A helical minibinder against bacterial ribosomal protein bS6

The starting design was a 76-residue helical minibinder that lay across the beta sheet and an adjoining loop of bS6, a protein of the bacterial small ribosomal subunit. All structures and binding changes described here were predicted by computation, and none was measured.

Target sequence: MNQYEIAVLYHPDLEVDLTKAEERVTKIITDNGGKITAADNWGKRKLAYTIKKQEHAVYVFYTVEMPGEGVLKTEATLNITDEVIRYLIVRPDLKKIAKAEAIKADKLKKAAERGDRANDDDKDEEKDEE

Starting binder sequence: NEVRLIIARFGGARRYRFIRRFSEELERLYDRGELTEEIIKRLYEEYSALVSDPRERRRLEMAMHGVAAALERENQ

Binder helix 4 supplied most of the interface, running from the target's Arg86 and Leu88, past its Leu47 to Ile51 loop, to its Trp42 and Arg45. Helix 3 met the same loop around target Ala48 and Tyr49, while helix 1 reached the sheet at target Glu5, Phe61 and Leu88. Each mutant was made from, and compared with, the best binder so far, called the parent.

The first mutant combined L5K and K41E. Binder Leu5 had grazed target Ile97, Ala100 and Glu101, while Lys41 had rested against target Ala48 and Tyr49, hydrogen bonding to the Ala48 backbone. Predicted affinity was far lower, and no reliable pose emerged. Glutamate cannot replace lysine as a hydrogen bond donor, a plausible cause, though L5K may have contributed.

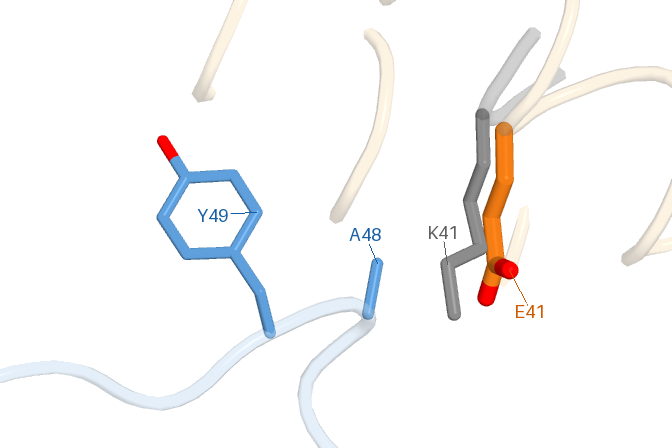
K41E beside target Ala48 and Tyr49, with the old side chain in gray, the new one in orange and target residues in blue. Throughout, dashed lines are the polar contacts of just the one model drawn; the text follows the consensus of the predictions, so the two can differ.

L5F changed the same lightly engaged leucine, together with E37D, which shortened a glutamate paired with target Lys46. This mutant was expected to be a much weaker binder and could not be placed with confidence. The ring may have been too bulky, or the aspartate too short for the salt bridge.

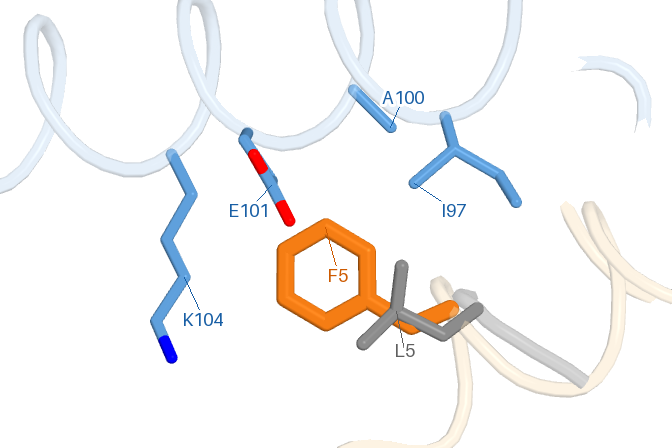
L5F with target Ile97, Ala100, Glu101 and Lys104.

Next came E45V and H65F. Binder Glu45 had touched and hydrogen bonded to target Tyr49, and His65 had nestled among target Leu47, Ala48, Tyr49 and Ile51, bonding to the Ala48 backbone. The pair was computed to be unfavorable. The binder shifted, and Phe65 additionally reached target Leu9 and Tyr59, but Val45 made no lasting contact. Losing both original hydrogen bonds may have outweighed the new packing and the bonds that binder Tyr44 and Glu61 now made to target Tyr49.

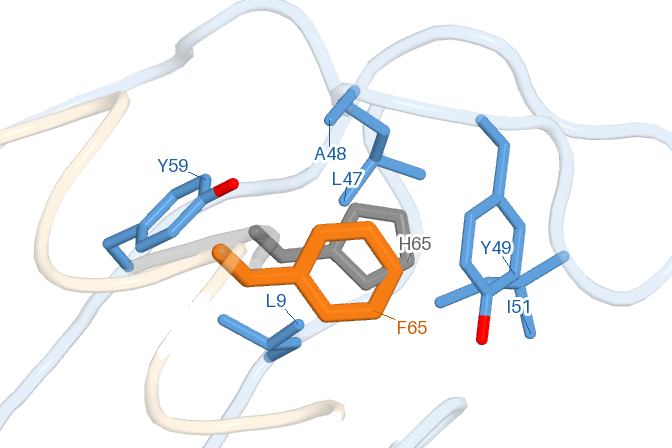
H65F among target Leu9, Leu47, Ala48, Tyr49, Ile51 and Tyr59.

E45R alone reversed the charge of the residue beside target Tyr49. It was expected to reduce affinity. Arg45 kept a hydrogen bond to the tyrosine but no longer lay against it, and binder Arg4 picked up target Ile103. Apparently a hydrogen bond was not all that position 45 needed, and its charge may have mattered.

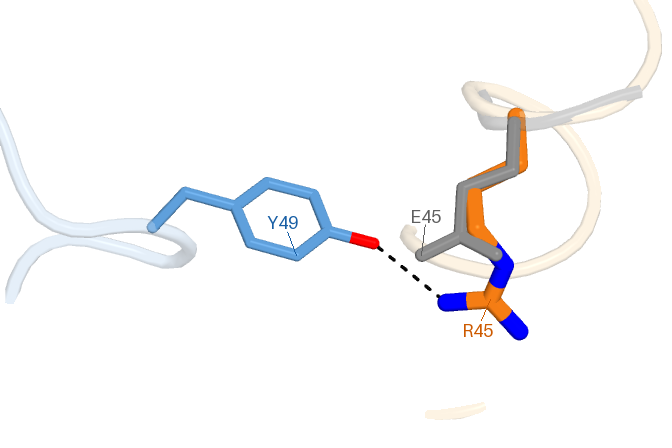
E45R beside target Tyr49.

R9A cut back the arginine that formed a salt bridge with target Glu5. Predicted affinity fell sharply, leaving no trustworthy pose. As a single mutation, this pointed directly to Arg9, whose long, charged side chain probably fastened helix 1 to the sheet.

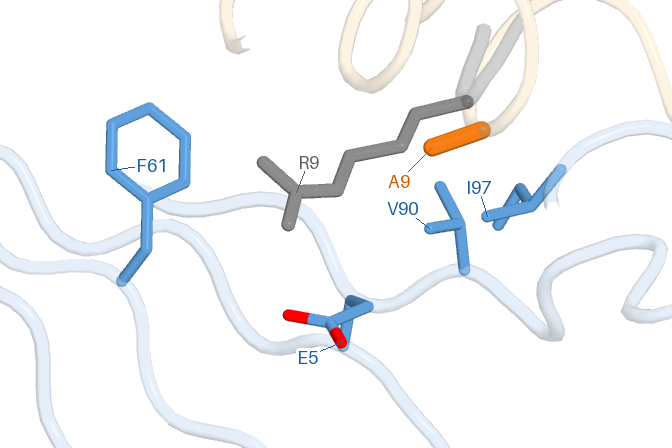
R9A with target Glu5, Phe61, Val90 and Ile97.

At the neighboring position, F10N replaced a ring that sat on target Leu88. The mutation was computed to be strongly unfavorable, and the binder had no well-defined placement. A small polar amide was presumably a poor cover for this hydrophobic part of the sheet.

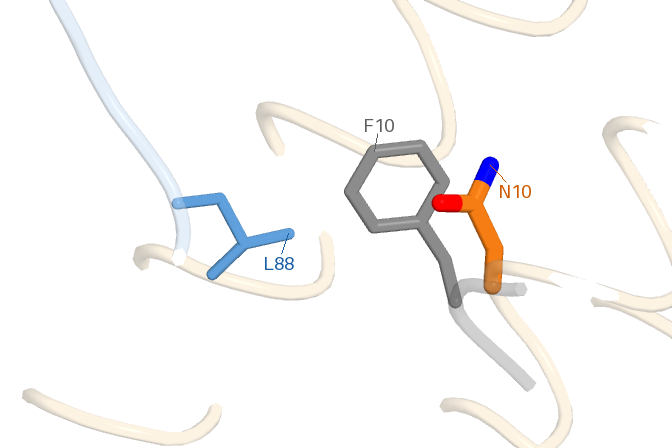
F10N beside target Leu88.

N1T altered the binder's first residue, which had no persistent target contact. Predicted affinity was essentially unchanged. Thr1 brushed target Lys104, binder Leu5 settled against target Glu101, and binder Arg4 approached the like-charged target Lys107. These peripheral adjustments seemed to add up to little.

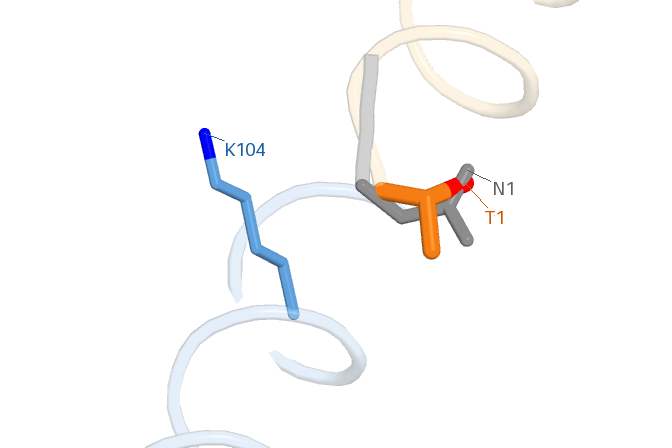
N1T near target Lys104.

E61W and R73I were tried together. Binder Glu61 had formed a salt bridge with target Arg86, and Arg73 had lain against target Trp42 and Arg45, despite sharing the latter's charge. The mutant was expected to be a far weaker binder, with no dependable pose. The missing salt bridge, the tryptophan's bulk or lost arginine packing could each have been responsible.

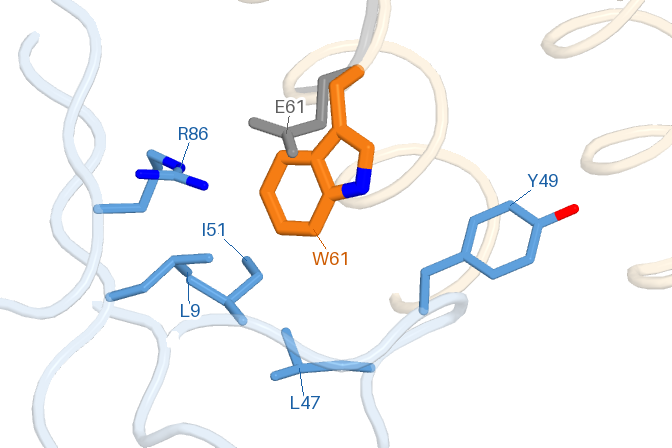
E61W laid onto the parent's pose, with target Leu9, Leu47, Tyr49, Ile51 and Arg86.

H65Y returned to the histidine that sat in the target loop and bonded to its Ala48 backbone. Predicted affinity was higher, and this mutant replaced the starting design as the parent. Tyr65 kept the packing with target Leu47, Ala48, Tyr49 and Ile51 and bonded to the Tyr49 backbone instead, although binder Arg58 and Met64 lost some contact. A large ring with a polar tip seemed to suit the loop. Phenylalanine lacked that tip, but E45V had clouded its result.

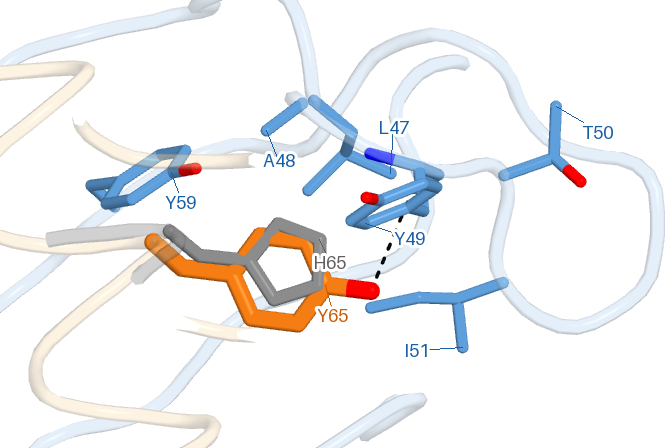
H65Y with target Leu47, Ala48, Tyr49, Thr50, Ile51 and Tyr59.

R9L and Y65R then replaced that tyrosine in the loop along with binder Arg9, which now leaned on target Glu5 and Ile97. Together they were expected to reduce affinity severely, and no convincing pose remained. Given R9A, losing Arg9 might have sufficed, so this said little about arginine at position 65.

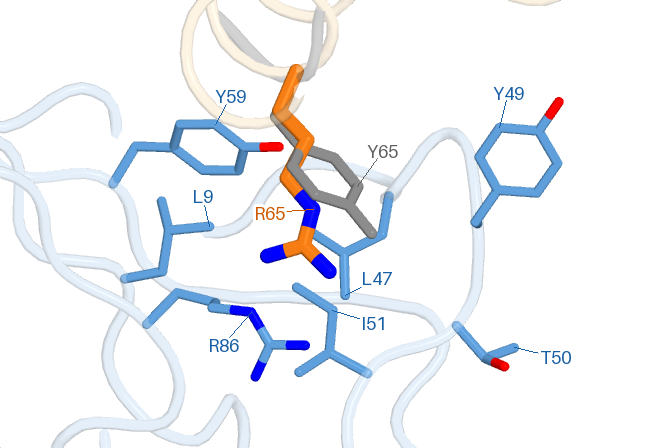
Y65R laid onto the parent's pose, with target residues including Leu47, Tyr49, Ile51 and Arg86.

The following mutant carried I19R and G66L. Binder Ile19 had made no steady contact, and Gly66 had only skimmed target Trp42. It was expected to be a stronger binder and became the parent. Leu66 pressed against target Ala7, Tyr59 and Phe61, while Arg19 just reached target Val90. Binder Arg59 gained a salt bridge to target Glu75 and binder Glu2 left the like-charged target Asp40, though binder Glu45 lost its packing and Arg58 a backbone hydrogen bond. Filling hydrophobic space over the sheet was the likeliest benefit, but G66L was never tested alone.

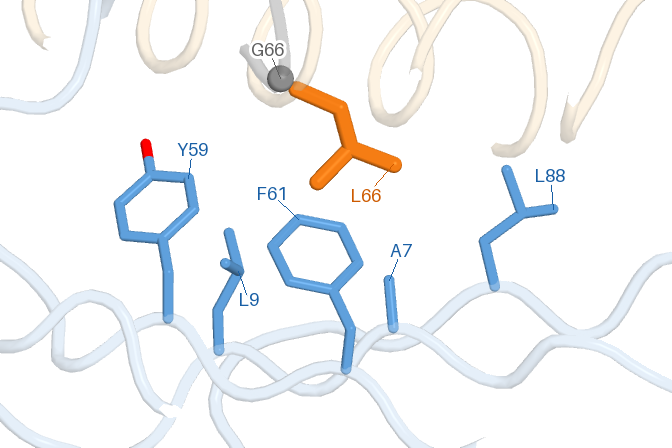
G66L with target Ala7, Leu9, Tyr59, Phe61 and Leu88.

E45D shortened the hydrogen bond partner of target Tyr49, and R58E reversed a charge that had no stable contact in this parent. The combination was computed to be neutral and was not kept. Asp45 retained the bond and Glu58 stayed unengaged. Set beside valine and arginine, this suggested that position 45 preferred an acid of either length.

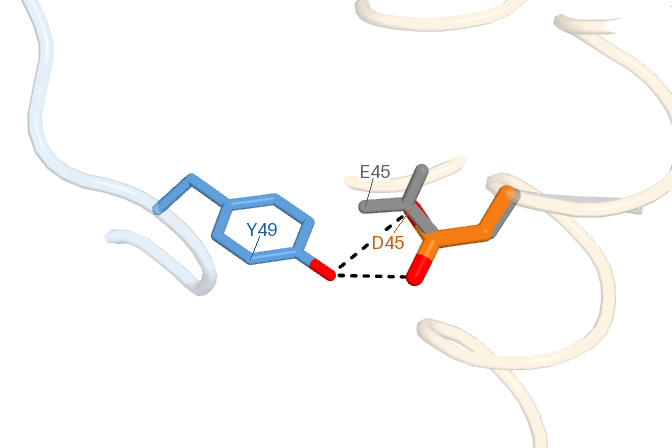
E45D beside target Tyr49.

R58Q changed the same free arginine, alongside A69Y at an alanine tucked against target Trp42 and Tyr59. Predicted affinity was much lower, and the complex could not be modelled reliably. Since position 58 had tolerated glutamate, the likelier cause was a tyrosine crowded into space suited to a methyl group.

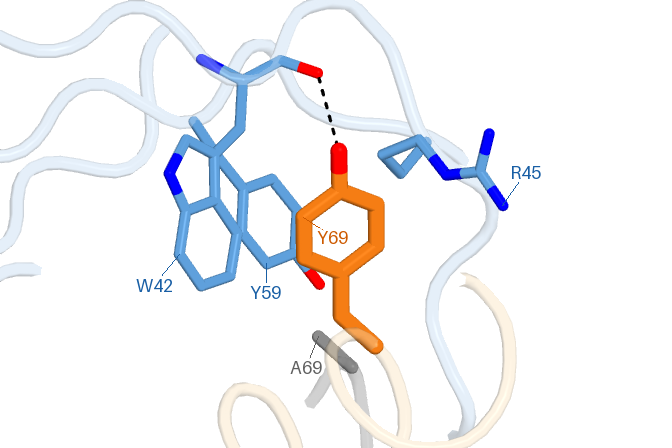
A69Y with target Trp42, Arg45 and Tyr59.

S23M and L60I altered residues in helices 2 and 4, neither in regular contact with the target. The pair was computed to be favorable and was carried forward. Neither new side chain engaged the target, binder Arg59 lost its bridge to target Glu75, and binder Arg4 drew near target Lys107. The contacts did not explain the gain, which might have come from packing within the binder.

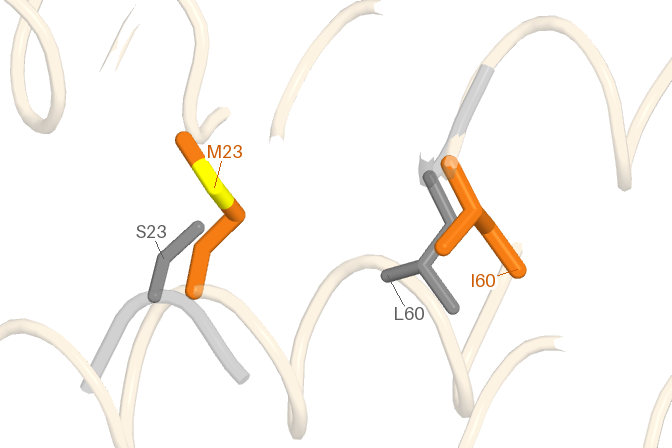
S23M and L60I, with no target residue close enough to be drawn.

In the E24D and A68V mutant, binder Glu24 had previously lacked a target partner and Ala68 had lightly touched target Ala48. Predicted affinity stayed about level, so the parent was retained. Val68 now packed against target Ala48 as binder Met64 let go of it, perhaps an even trade. Asp24 grazed target Lys96, and a backbone hydrogen bond appeared between binder Ala13 and target Arg91, without evident net benefit.

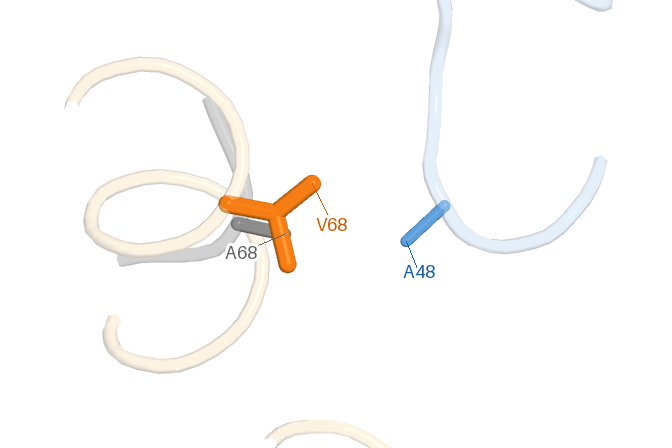
A68V beside target Ala48.

E37W put a large ring in place of the glutamate bridged to target Lys46. The mutant was expected to bind about as well as the parent and was set aside. Trp37 spread over target Lys46, Leu47 and Ala48, so packing apparently compensated for the lost charge pair. This also made the salt bridge alone a less convincing explanation for the L5F and E37D result.

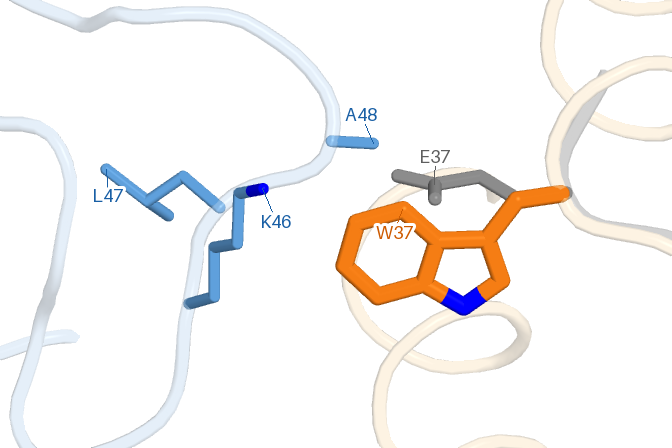
E37W with target Lys46, Leu47 and Ala48.

E2D and E72D shortened two binder acids: Glu2, at the fringe of target Trp42, and Glu72, which formed a salt bridge with target Arg45. There was little change in predicted affinity, and neither was adopted. Asp2 rested on target Trp42 while binder Ala69 lost that contact, and Asp72 only brushed target Arg45 and Lys46. This outlying salt bridge seemed dispensable.

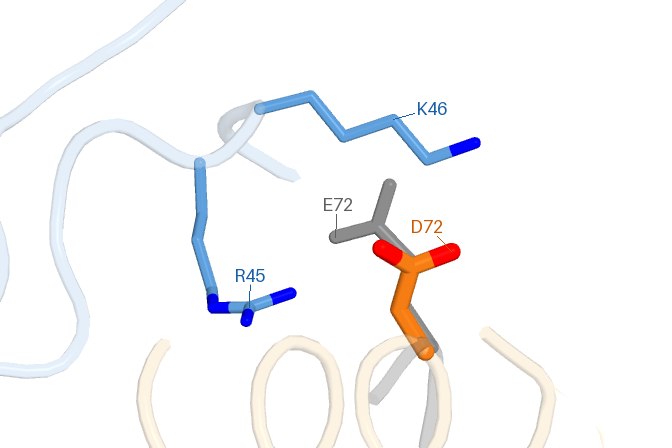
E72D near target Arg45 and Lys46.

I7W and E74H changed two binder residues without sustained target contacts. They were expected to reduce affinity. Neither replacement engaged the target, while binder Arg59 gained a hydrogen bond to the backbone of target Ile89 and binder Arg4 moved away from target Lys107. None of this accounted for the loss, though the bulky tryptophan might have disturbed the binder's own helices.

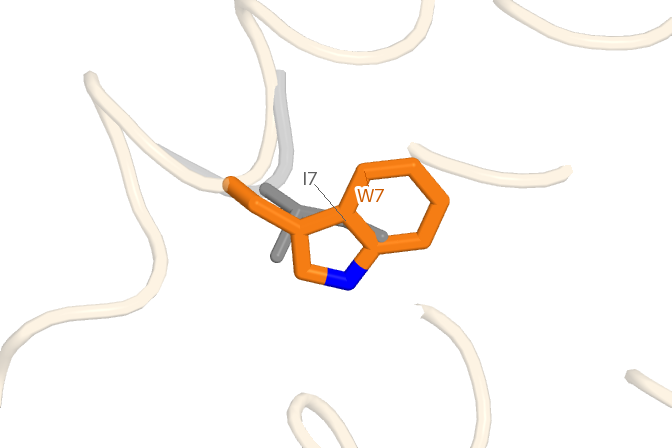
I7W with the parent laid onto the new pose and no target residue close enough to be drawn.

R58E was then tried alone, in a parent whose Arg58 lay against the like-charged target Arg86. Predicted affinity was about the same, and the parent stood. Glu58 kept the contact and turned it into a salt bridge. That may have added little because binder Glu61 already paired with the same arginine.

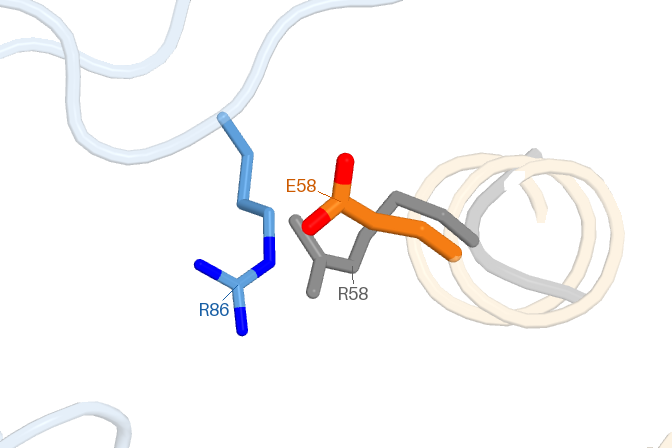
R58E beside target Arg86.

The best design therefore carried H65Y, I19R, G66L, S23M and L60I. It was expected to be a far stronger binder than the starting design, and its interface was modelled with confidence.

Final binder sequence: NEVRLIIARFGGARRYRFRRRFMEELERLYDRGELTEEIIKRLYEEYSALVSDPRERRRIEMAMYLVAAALERENQ

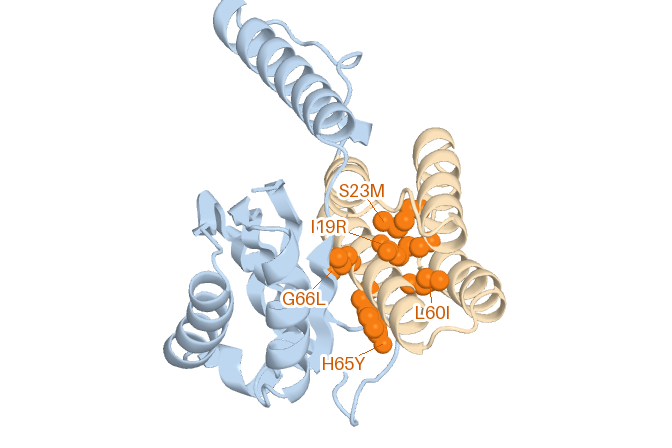
The final complex, with the target in pale blue, the binder in pale orange and side chains that differ from the start as orange spheres.

Overall, the predictions favored a binder that covered the hydrophobic face of the bS6 sheet and hydrogen bonded to the adjacent loop. Single mutations gave the clearest support to three binder residues: Arg9, paired with target Glu5; the aromatic Phe10, over target Ala7, Phe61, Leu88 and Val90; and Tyr65, filling the loop and bonding to its backbone. Less direct evidence favored a leucine at binder position 66, a small residue at 69, an acid at 45 and a donor such as lysine at 41. Binder Met62 also covered the sheet but was never varied.

The predictions argued against truncating Arg9, making position 10 small and polar, or placing arginine at 45. Paired mutations also counseled caution about replacing binder Leu5, Glu61 or Arg73. Extra contacts and salt bridges around the rim made little computed difference, whereas mutations away from the interface moved predicted affinity in both directions.